The target is a DUF1667 domain-containing protein: MLKLSEAQSKESKQLICTSCPMGCSLRVEKDGEKIVVTGAKCKRGSQYAQDEMLNPKRTVTTTVVVMNGEIRRLPVRTKNPFPLRRISELIQFLSTIEAEAPVHVGQVIATNSLGEGVDIIATRTVLKRSK

The starting nanobody, numbered sequentially along its chain, is: QWQLVESGGGLVQAGGSLRLSCTASGFIFRKIGVGWYRQTAGNEREWVAFISSRSLTLYADSVKGRFTISRDNAKNTVYLQMNSLKPEDTAVYYCAAEARVGNNATQYWGQGTPVTVSS

Predicted starting complex, target first:
């Protein structure tokens, strides 16, 4: 499933810089701790490529408390990728969040989490507890 | 209808303290969480602290041990006690809360209260 053949030997990406009207074609390579950018016509292109390599993001899945639901924990995920460097903070934040049943799949449970502009959405429907 | 109003900002010397207030109206206050954010000129708003509807608290690393968030549900108010202030804490401070519009959480913001910490 995962590729294991490329473990940290060298990473590269092709990017198109959108920082100026030139639209430079960039190649960004990471060799261990070093980042090398080629094809940049200006500082903006070089900085853009470095930021893309240094701030990786991933979809995060977890659960939050749901009140008055048929089950106690609501599965959720980030709607868009969230910075890896802040995932521990996100998990702590979500541990403080309570949803209220009923909750429907796709419903926004929290918005702009930790100021990153990333919403948290339900991945399952949880109906109100029967009396 | 939904409204948040910050107050308590001002000018203070480094090492000093301020207490900010965020008063909410139009919300079912006991059911919402409230966050504090701050913004310096030319930068995006930075999260500072959060308090859940059950009074569970979380802080950004830059303010841990110096800032304390609390809430008073009887007054529909969240407080940010800021101690040991540094010039780096100079910013406009905003509170934000979430309310449901239909089924989804939507974030609402106050107008901000400026804080200046002089050296």
């Amino acid at each position: 499933m995962l590729k294991l053949s490329e473990a940290q030997s060298k990473e590269s990406k092709q990017l198109i810089c959108t920082s100026c009207p030139m639209g430079c074609s960039l190649r960004v390579e990471k060799d261990g701790e070093k980042i090398v950018v080629t094809g940049a016509k200006c500082k903006r292109g070089s900085q853009y490529a470095q930021d893309e390599m240094l701030n990786p993001k991933r979809t995060v899945t977890t659960t939050v408390v749901v009140m008055n639901g048929e089950i106690r924990r609501l599965p959720v995920r980030t709607k868009n990728p969230f910075p890896l460097r802040r995932i521990s903070e996100l998990i702590q934040f979500l541990s403080t969040i309570e949803a209220e049943a009923p909750v429907h799949v796709g419903q926004v449970i929290a918005t702009n989490s930790l100021g990153e502009g990333v919403d948290i959405i339900a991945t399952r429907t949880v109906l109100k507890r029967s009396k | 209808q939904w409204q948040l109003v910050e107050s308590g900002g001002g000018l203070v010397q480094a090492g000093g303290s301020l207490r900010l207030s965020c008063t909410a109206s139009g919300f079912i206050f006991r059911k919402i969480g409230v966050g504090w954010y701050r913004q310096t000129a030319g930068n995006e708003r930075e999260w500072v602290a959060f308090i859940s509807s059950r009074s569970l608290t979380l802080y950004a690393d830059s303010v841990k041990g110096r800032f304390t968030i609390s809430r008073d549900n009887a007054k529909n108010t969240v407080y940010l006690q800021m101690n040991s202030l540094k010039p780096e804490d100079t910013a406009v401070y905003y509170c934000a809360a979430e309310a449901r519009v239909g089924n989804n959480a939507t974030q609402y913001w106050g107008q901000g209260t400026p804080v200046t910490v002089s050296s």

All structures and binding outcomes here are computed predictions, with no measured affinities behind them.

What does A105K, which puts a lysine in the binder's CDR3, do to the design? It ranks far worse than the start, which remains the parent. Ala105 rests against target Val108, and their backbones share a hydrogen bond. With lysine, the model cannot place the binder reliably, perhaps because a long, charged side chain does not fit where the chains run so close.

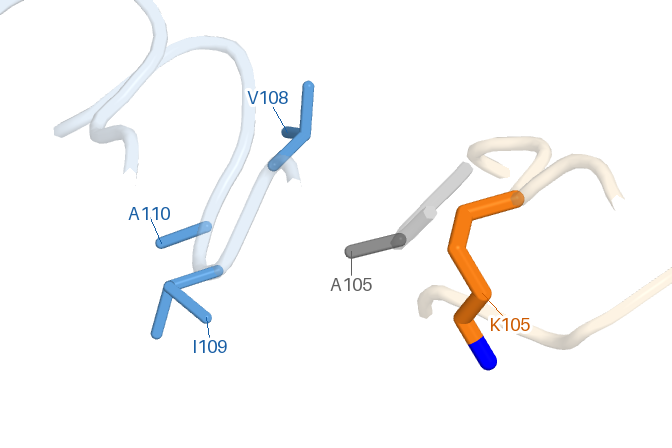
A105K laid onto the parent's pose, with the old side chain gray, the new one orange, and target Val108, Ile109 and Ala110 blue. Each close-up shows one of several predicted models, with close polar atoms joined by dashes; some don't hold up in repeat predictions, and the text doesn't count them.

And in CDR2, how does S52H fare? This variant is predicted to bind far more weakly. The binder's small Ser52 sits against Thr96 on a target helix. Histidine leaves the docking uncertain, which suggests there is too little room for a ring.

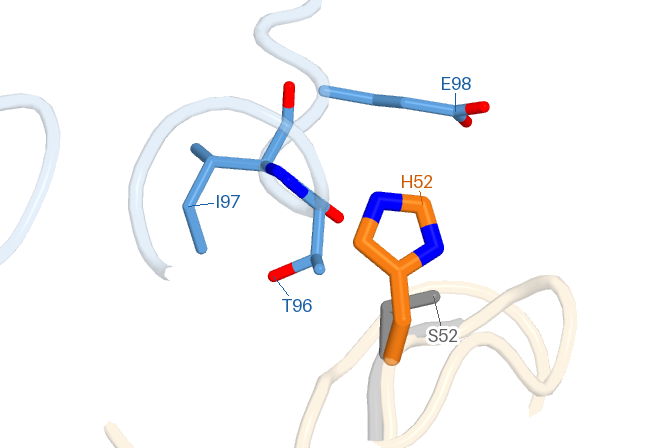
S52H laid onto the parent's pose, beside target Thr96, Ile97 and Glu98.

What if E98L trades a CDR3 charge for a hydrophobic side chain? We expect a much weaker binder. The binder's Glu98 touches target Ala110 and Thr111 and hydrogen-bonds to the Thr111 backbone. A leucine side chain cannot make that bond, which may be why no dependable complex emerges.

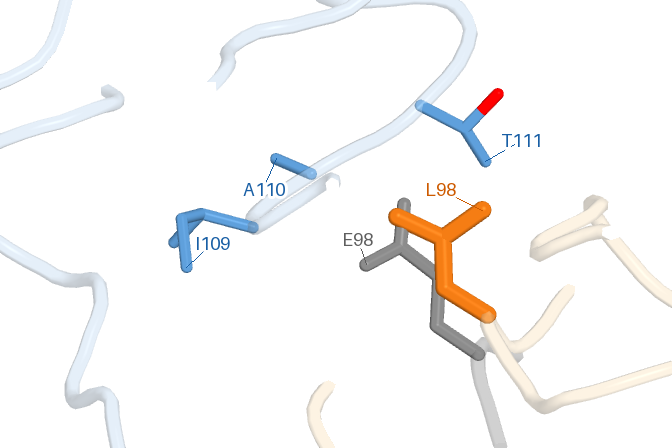
E98L superposed on the parent's pose, near target Ile109, Ala110 and Thr111.

How about going from hydrophobic to polar, with L58N in CDR2? The change is expected to reduce affinity sharply. Binder Leu58 lies against Gln92 and Phe93 of the target helix, whereas the asparagine variant has no convincing placement. A polar amide is probably a poor partner for the phenylalanine ring.

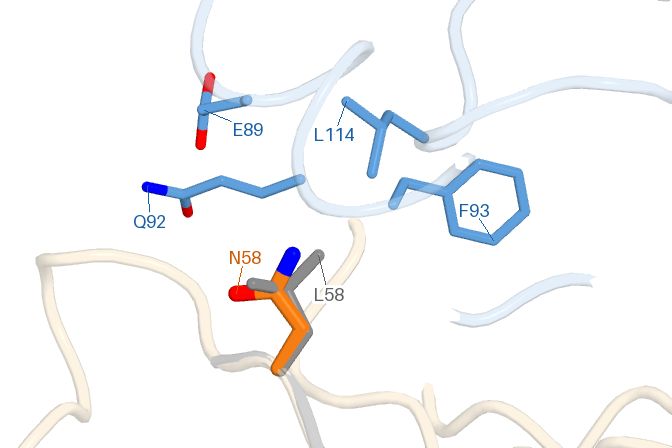
L58N set on the parent's pose, with target Glu89, Gln92, Phe93 and Leu114.

What comes of N103R, a longer, positive side chain in CDR3? It ranks about the same, so the parent stays. Binder Asn103 touches target Gln107 and hydrogen-bonds to it through its own backbone. Arginine preserves both interactions and also reaches target His104, but the added contact brings no evident benefit.

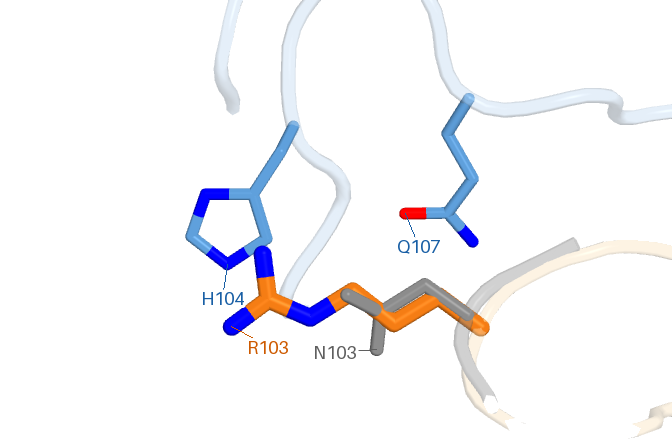
N103R beside target His104 and Gln107.

One residue along, what does N104L do? The design ranks worse. Binder Asn104 lies against target Val108 and hydrogen-bonds to its backbone, while leucine only grazes that residue. Elsewhere, binder Ser52 loses target Thr96, and binder Glu98 loses its bond and packing with target Thr111. The amide may therefore help seat the wider interface.

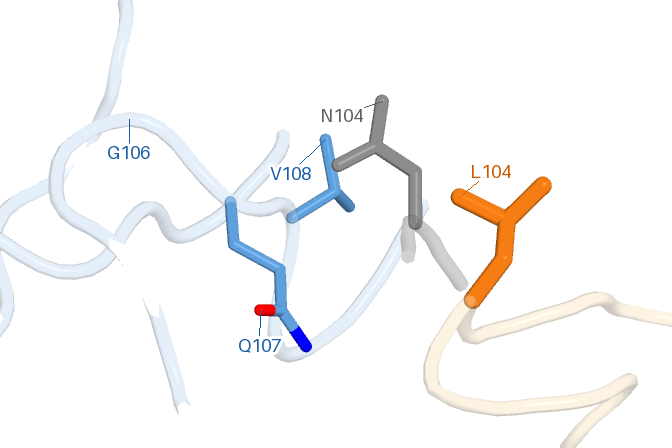
N104L beside target Gly106, Gln107 and Val108.

Where does R100Y, also in CDR3, leave the design? Binding is predicted to be far weaker, and the binder's position becomes uncertain. In this parent, Arg100 only brushes target Glu100 and Gln107, so its contacts do not explain a loss of this size.

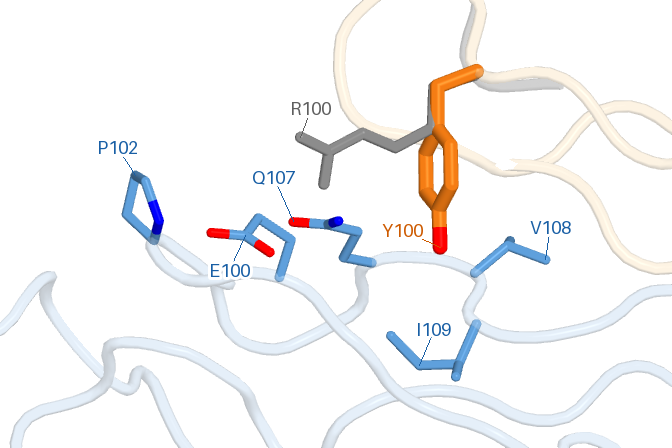
R100Y with target Glu100, Gln107, Val108 and Ile109.

What happens when N104F brings an aromatic ring into the same loop? This step ranks far worse. Like leucine, phenylalanine lacks the amide that bonds to the backbone of target Val108, and this time no reliable docking remains. Its greater bulk may compound the loss of the bond.

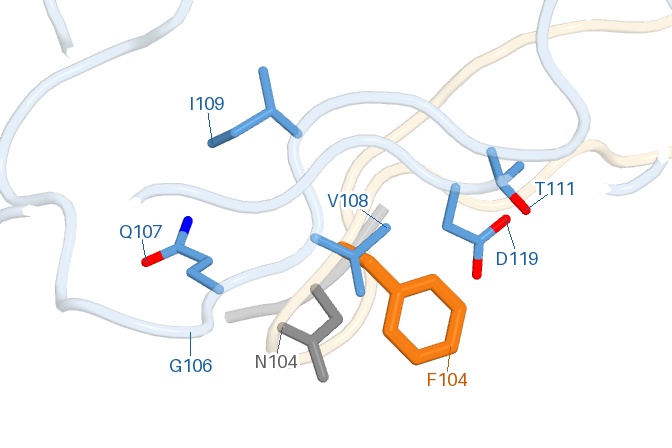
N104F laid onto the parent's pose, near target Gln107, Val108, Ile109 and Thr111.

How does the design respond to S52T, which adds a methyl group in CDR2? It is expected to be a much weaker binder. Threonine retains a hydroxyl, yet the model no longer settles on a complex. Taken with the histidine result, this suggests that the space beside target Thr96 admits little more than serine.

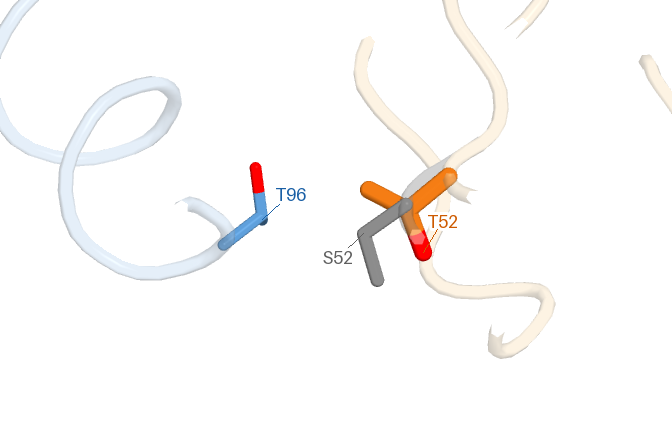
S52T beside target Thr96.

What about L56R, a new positive charge in CDR2? It is predicted to bind more tightly and becomes the parent. Binder Leu56 simply leans on target Thr96. Arginine keeps that contact and adds hydrogen bonds to the backbone and side chain of target Ser95, so its long stem and polar tip seem to suit this part of the helix. Meanwhile, target Thr111 gains a side-chain hydrogen bond with binder Glu98 and loses its packing with binder Gln107.

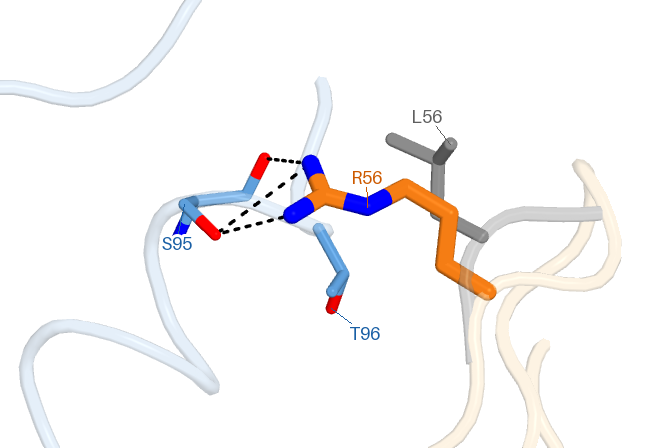
L56R beside target Ser95 and Thr96.

With Arg56 in the binder, how does E98L fare? Again it ranks far worse, with no trustworthy placement. In this parent, binder Glu98 touches target Ala110 and hydrogen-bonds to both the backbone and side chain of target Thr111. The repeated result supports a need for a polar group here.

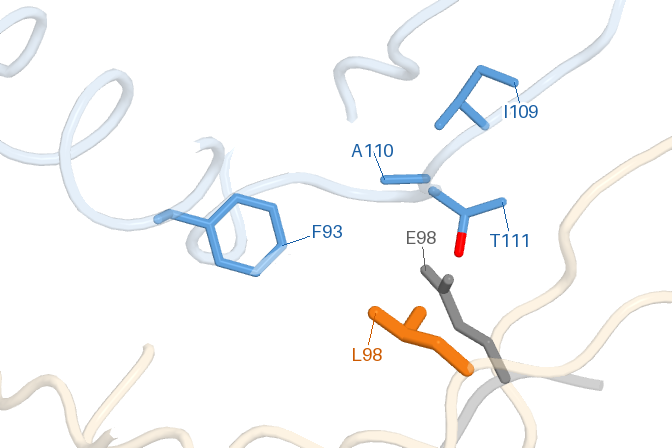
E98L superposed on the parent's pose, with target Phe93, Ile109, Ala110 and Thr111.

What if N103G removes a CDR3 side chain altogether? The change is expected to enhance affinity and is carried forward. Glycine gives up asparagine's packing against target Gln107 but keeps the backbone hydrogen bond. Binder Gln107 regains contact with target Thr111, while binder Glu98 loses its bond to that threonine's side chain. Since asparagine, arginine and glycine all make the backbone bond, glycine's advantage may lie in letting the loop turn more easily.

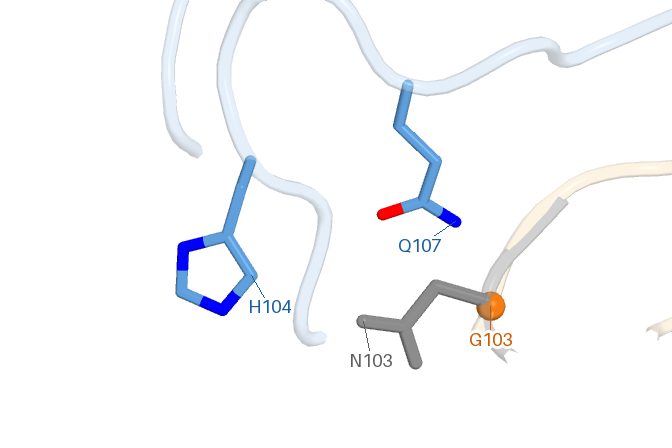
N103G beside target His104 and Gln107.

What is the effect of F50S in CDR2? The variant is predicted to bind far more weakly. Binder Phe50 meets target Phe93, whereas serine keeps no consistent contact with the target. Removing the ring probably leaves a gap in a hydrophobic patch.

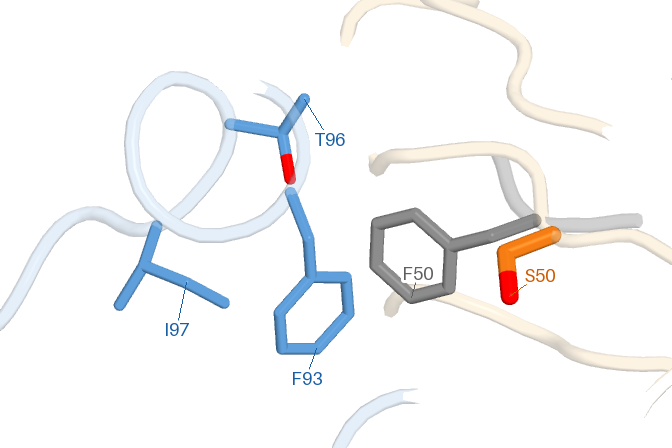
F50S with target Phe93, Thr96 and Ile97.

And exchanging one ring for another, with Y59H at the end of CDR2? This step ranks better and gives the new parent. Tyrosine and histidine both only skim target Glu89, so the local contacts offer no explanation. Farther off, binder Ala105 gains contact with target Thr111, and binder Arg56 loses its bond to the side chain of target Ser95. A small shift in seating is possible.

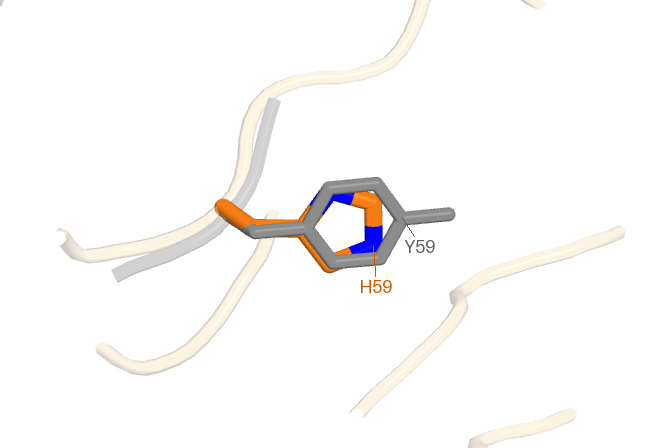
Y59H, with no target residue close enough to be drawn.

Next door, how does L58Y turn out? We expect a far weaker binder. Leu58 still fits against target Gln92 and Phe93 in the parent, but the tyrosine variant cannot be docked with any certainty. A larger, rigid ring tipped with a hydroxyl may not match the space that leucine fills.

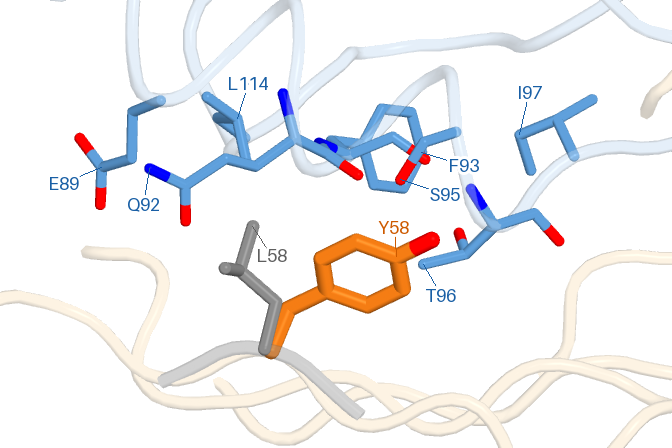
L58Y laid onto the parent's pose, near target Gln92, Phe93, Thr96 and Leu114.

What about a flexible side chain there, with L58Q? This too is expected to reduce affinity greatly, and its placement is unresolved. Asparagine, tyrosine and glutamine all add polarity and alter shape, so the surface at target Gln92 and Phe93 appears to prefer a nonpolar side chain of about leucine's size.

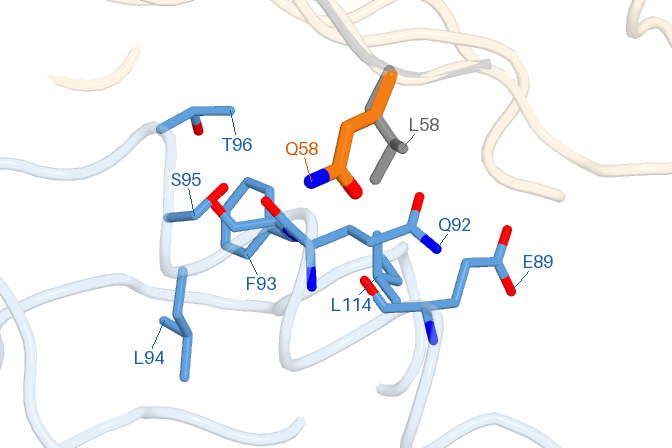
L58Q set on the parent's pose, near target Glu89, Gln92, Phe93 and Leu114.

What does R100Y do in the present parent? It ranks far worse, as before, but now the contacts suggest a reason. Binder Arg100 here lies along target Ile109 and hydrogen-bonds to the backbones of target Val108 and Ile109. Tyrosine cannot reproduce arginine's fan of hydrogen-bond donors, and the variant yields no reliable complex.

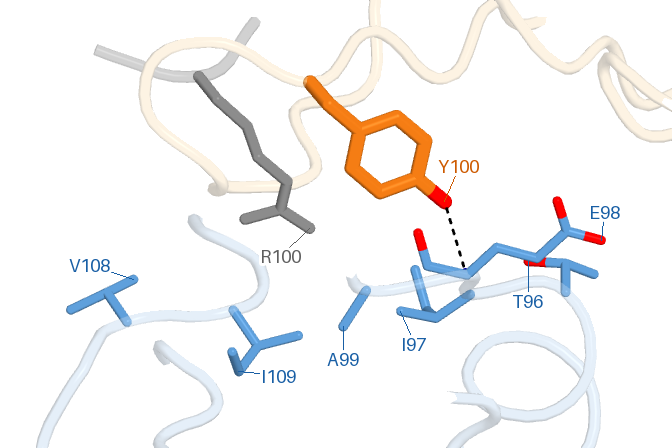
R100Y with target Ile97, Glu98, Ala99, Val108 and Ile109.

And a small polar residue in that place, with R100S? Binding is predicted to be much weaker, and the parent stands. Serine is probably too short to reach the backbone of target Val108 and Ile109, and the docking is again uncertain. Both replacements also remove a positive charge, so the roles of charge and shape cannot be separated.

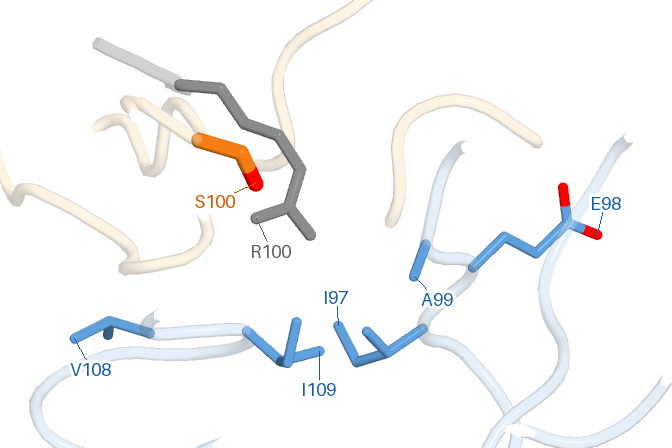
R100S laid onto the parent's pose, near target Ile97, Ala99, Val108 and Ile109.

The best design overall carries L56R+Y59H+N103G and ranks far better than the start, with a confidently predicted interface. Its sequence is: QWQLVESGGGLVQAGGSLRLSCTASGFIFRKIGVGWYRQTAGNEREWVAFISSRSRTLHADSVKGRFTISRDNAKNTVYLQMNSLKPEDTAVYYCAAEARVGGNATQYWGQGTPVTVSS

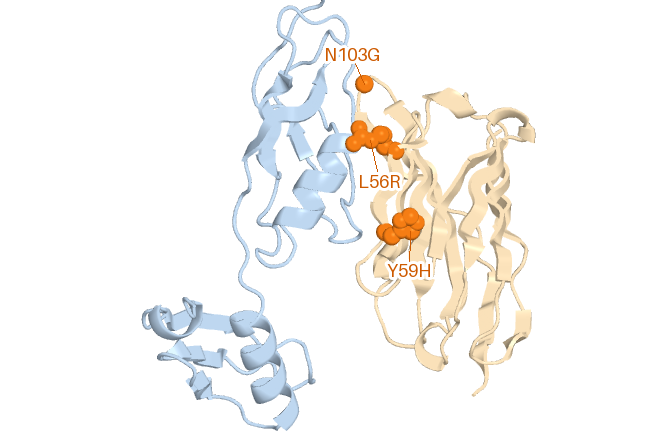
The whole final complex, with the target pale blue, the binder pale orange and the L56R+Y59H+N103G changes as orange spheres.

So what does this target want from a binder? Along the target helix, the predictions favor an aromatic Phe50 and an aliphatic Leu58 from the binder against target Phe93, a small Ser52 beside target Thr96, and an Arg56 that reaches the backbone of target Ser95. Histidine is preferred to tyrosine at binder position 59, for unclear reasons. Binder Trp47 also touches target Leu114, and binder Arg54 forms a salt bridge with target Glu98, though no step tests either.

Along the target loop from Gln107 to Asn112, the predictions favor a CDR3 rich in hydrogen bonds involving backbone. In the binder, that means arginine at 100 and asparagine at 104 to engage the target's main chain, with little bulk at 103 and 105, where the binder's own backbone does the bonding. Binder Glu98 is favored over leucine, although in the final model it only rests against target Thr111, and the untested binder Gln107 bonds to target Asn112. The predictions argue against enlarging binder positions 52 or 105, putting polar groups at 50 or 58, replacing Arg100 with tyrosine or serine, and making 98 or 104 hydrophobic.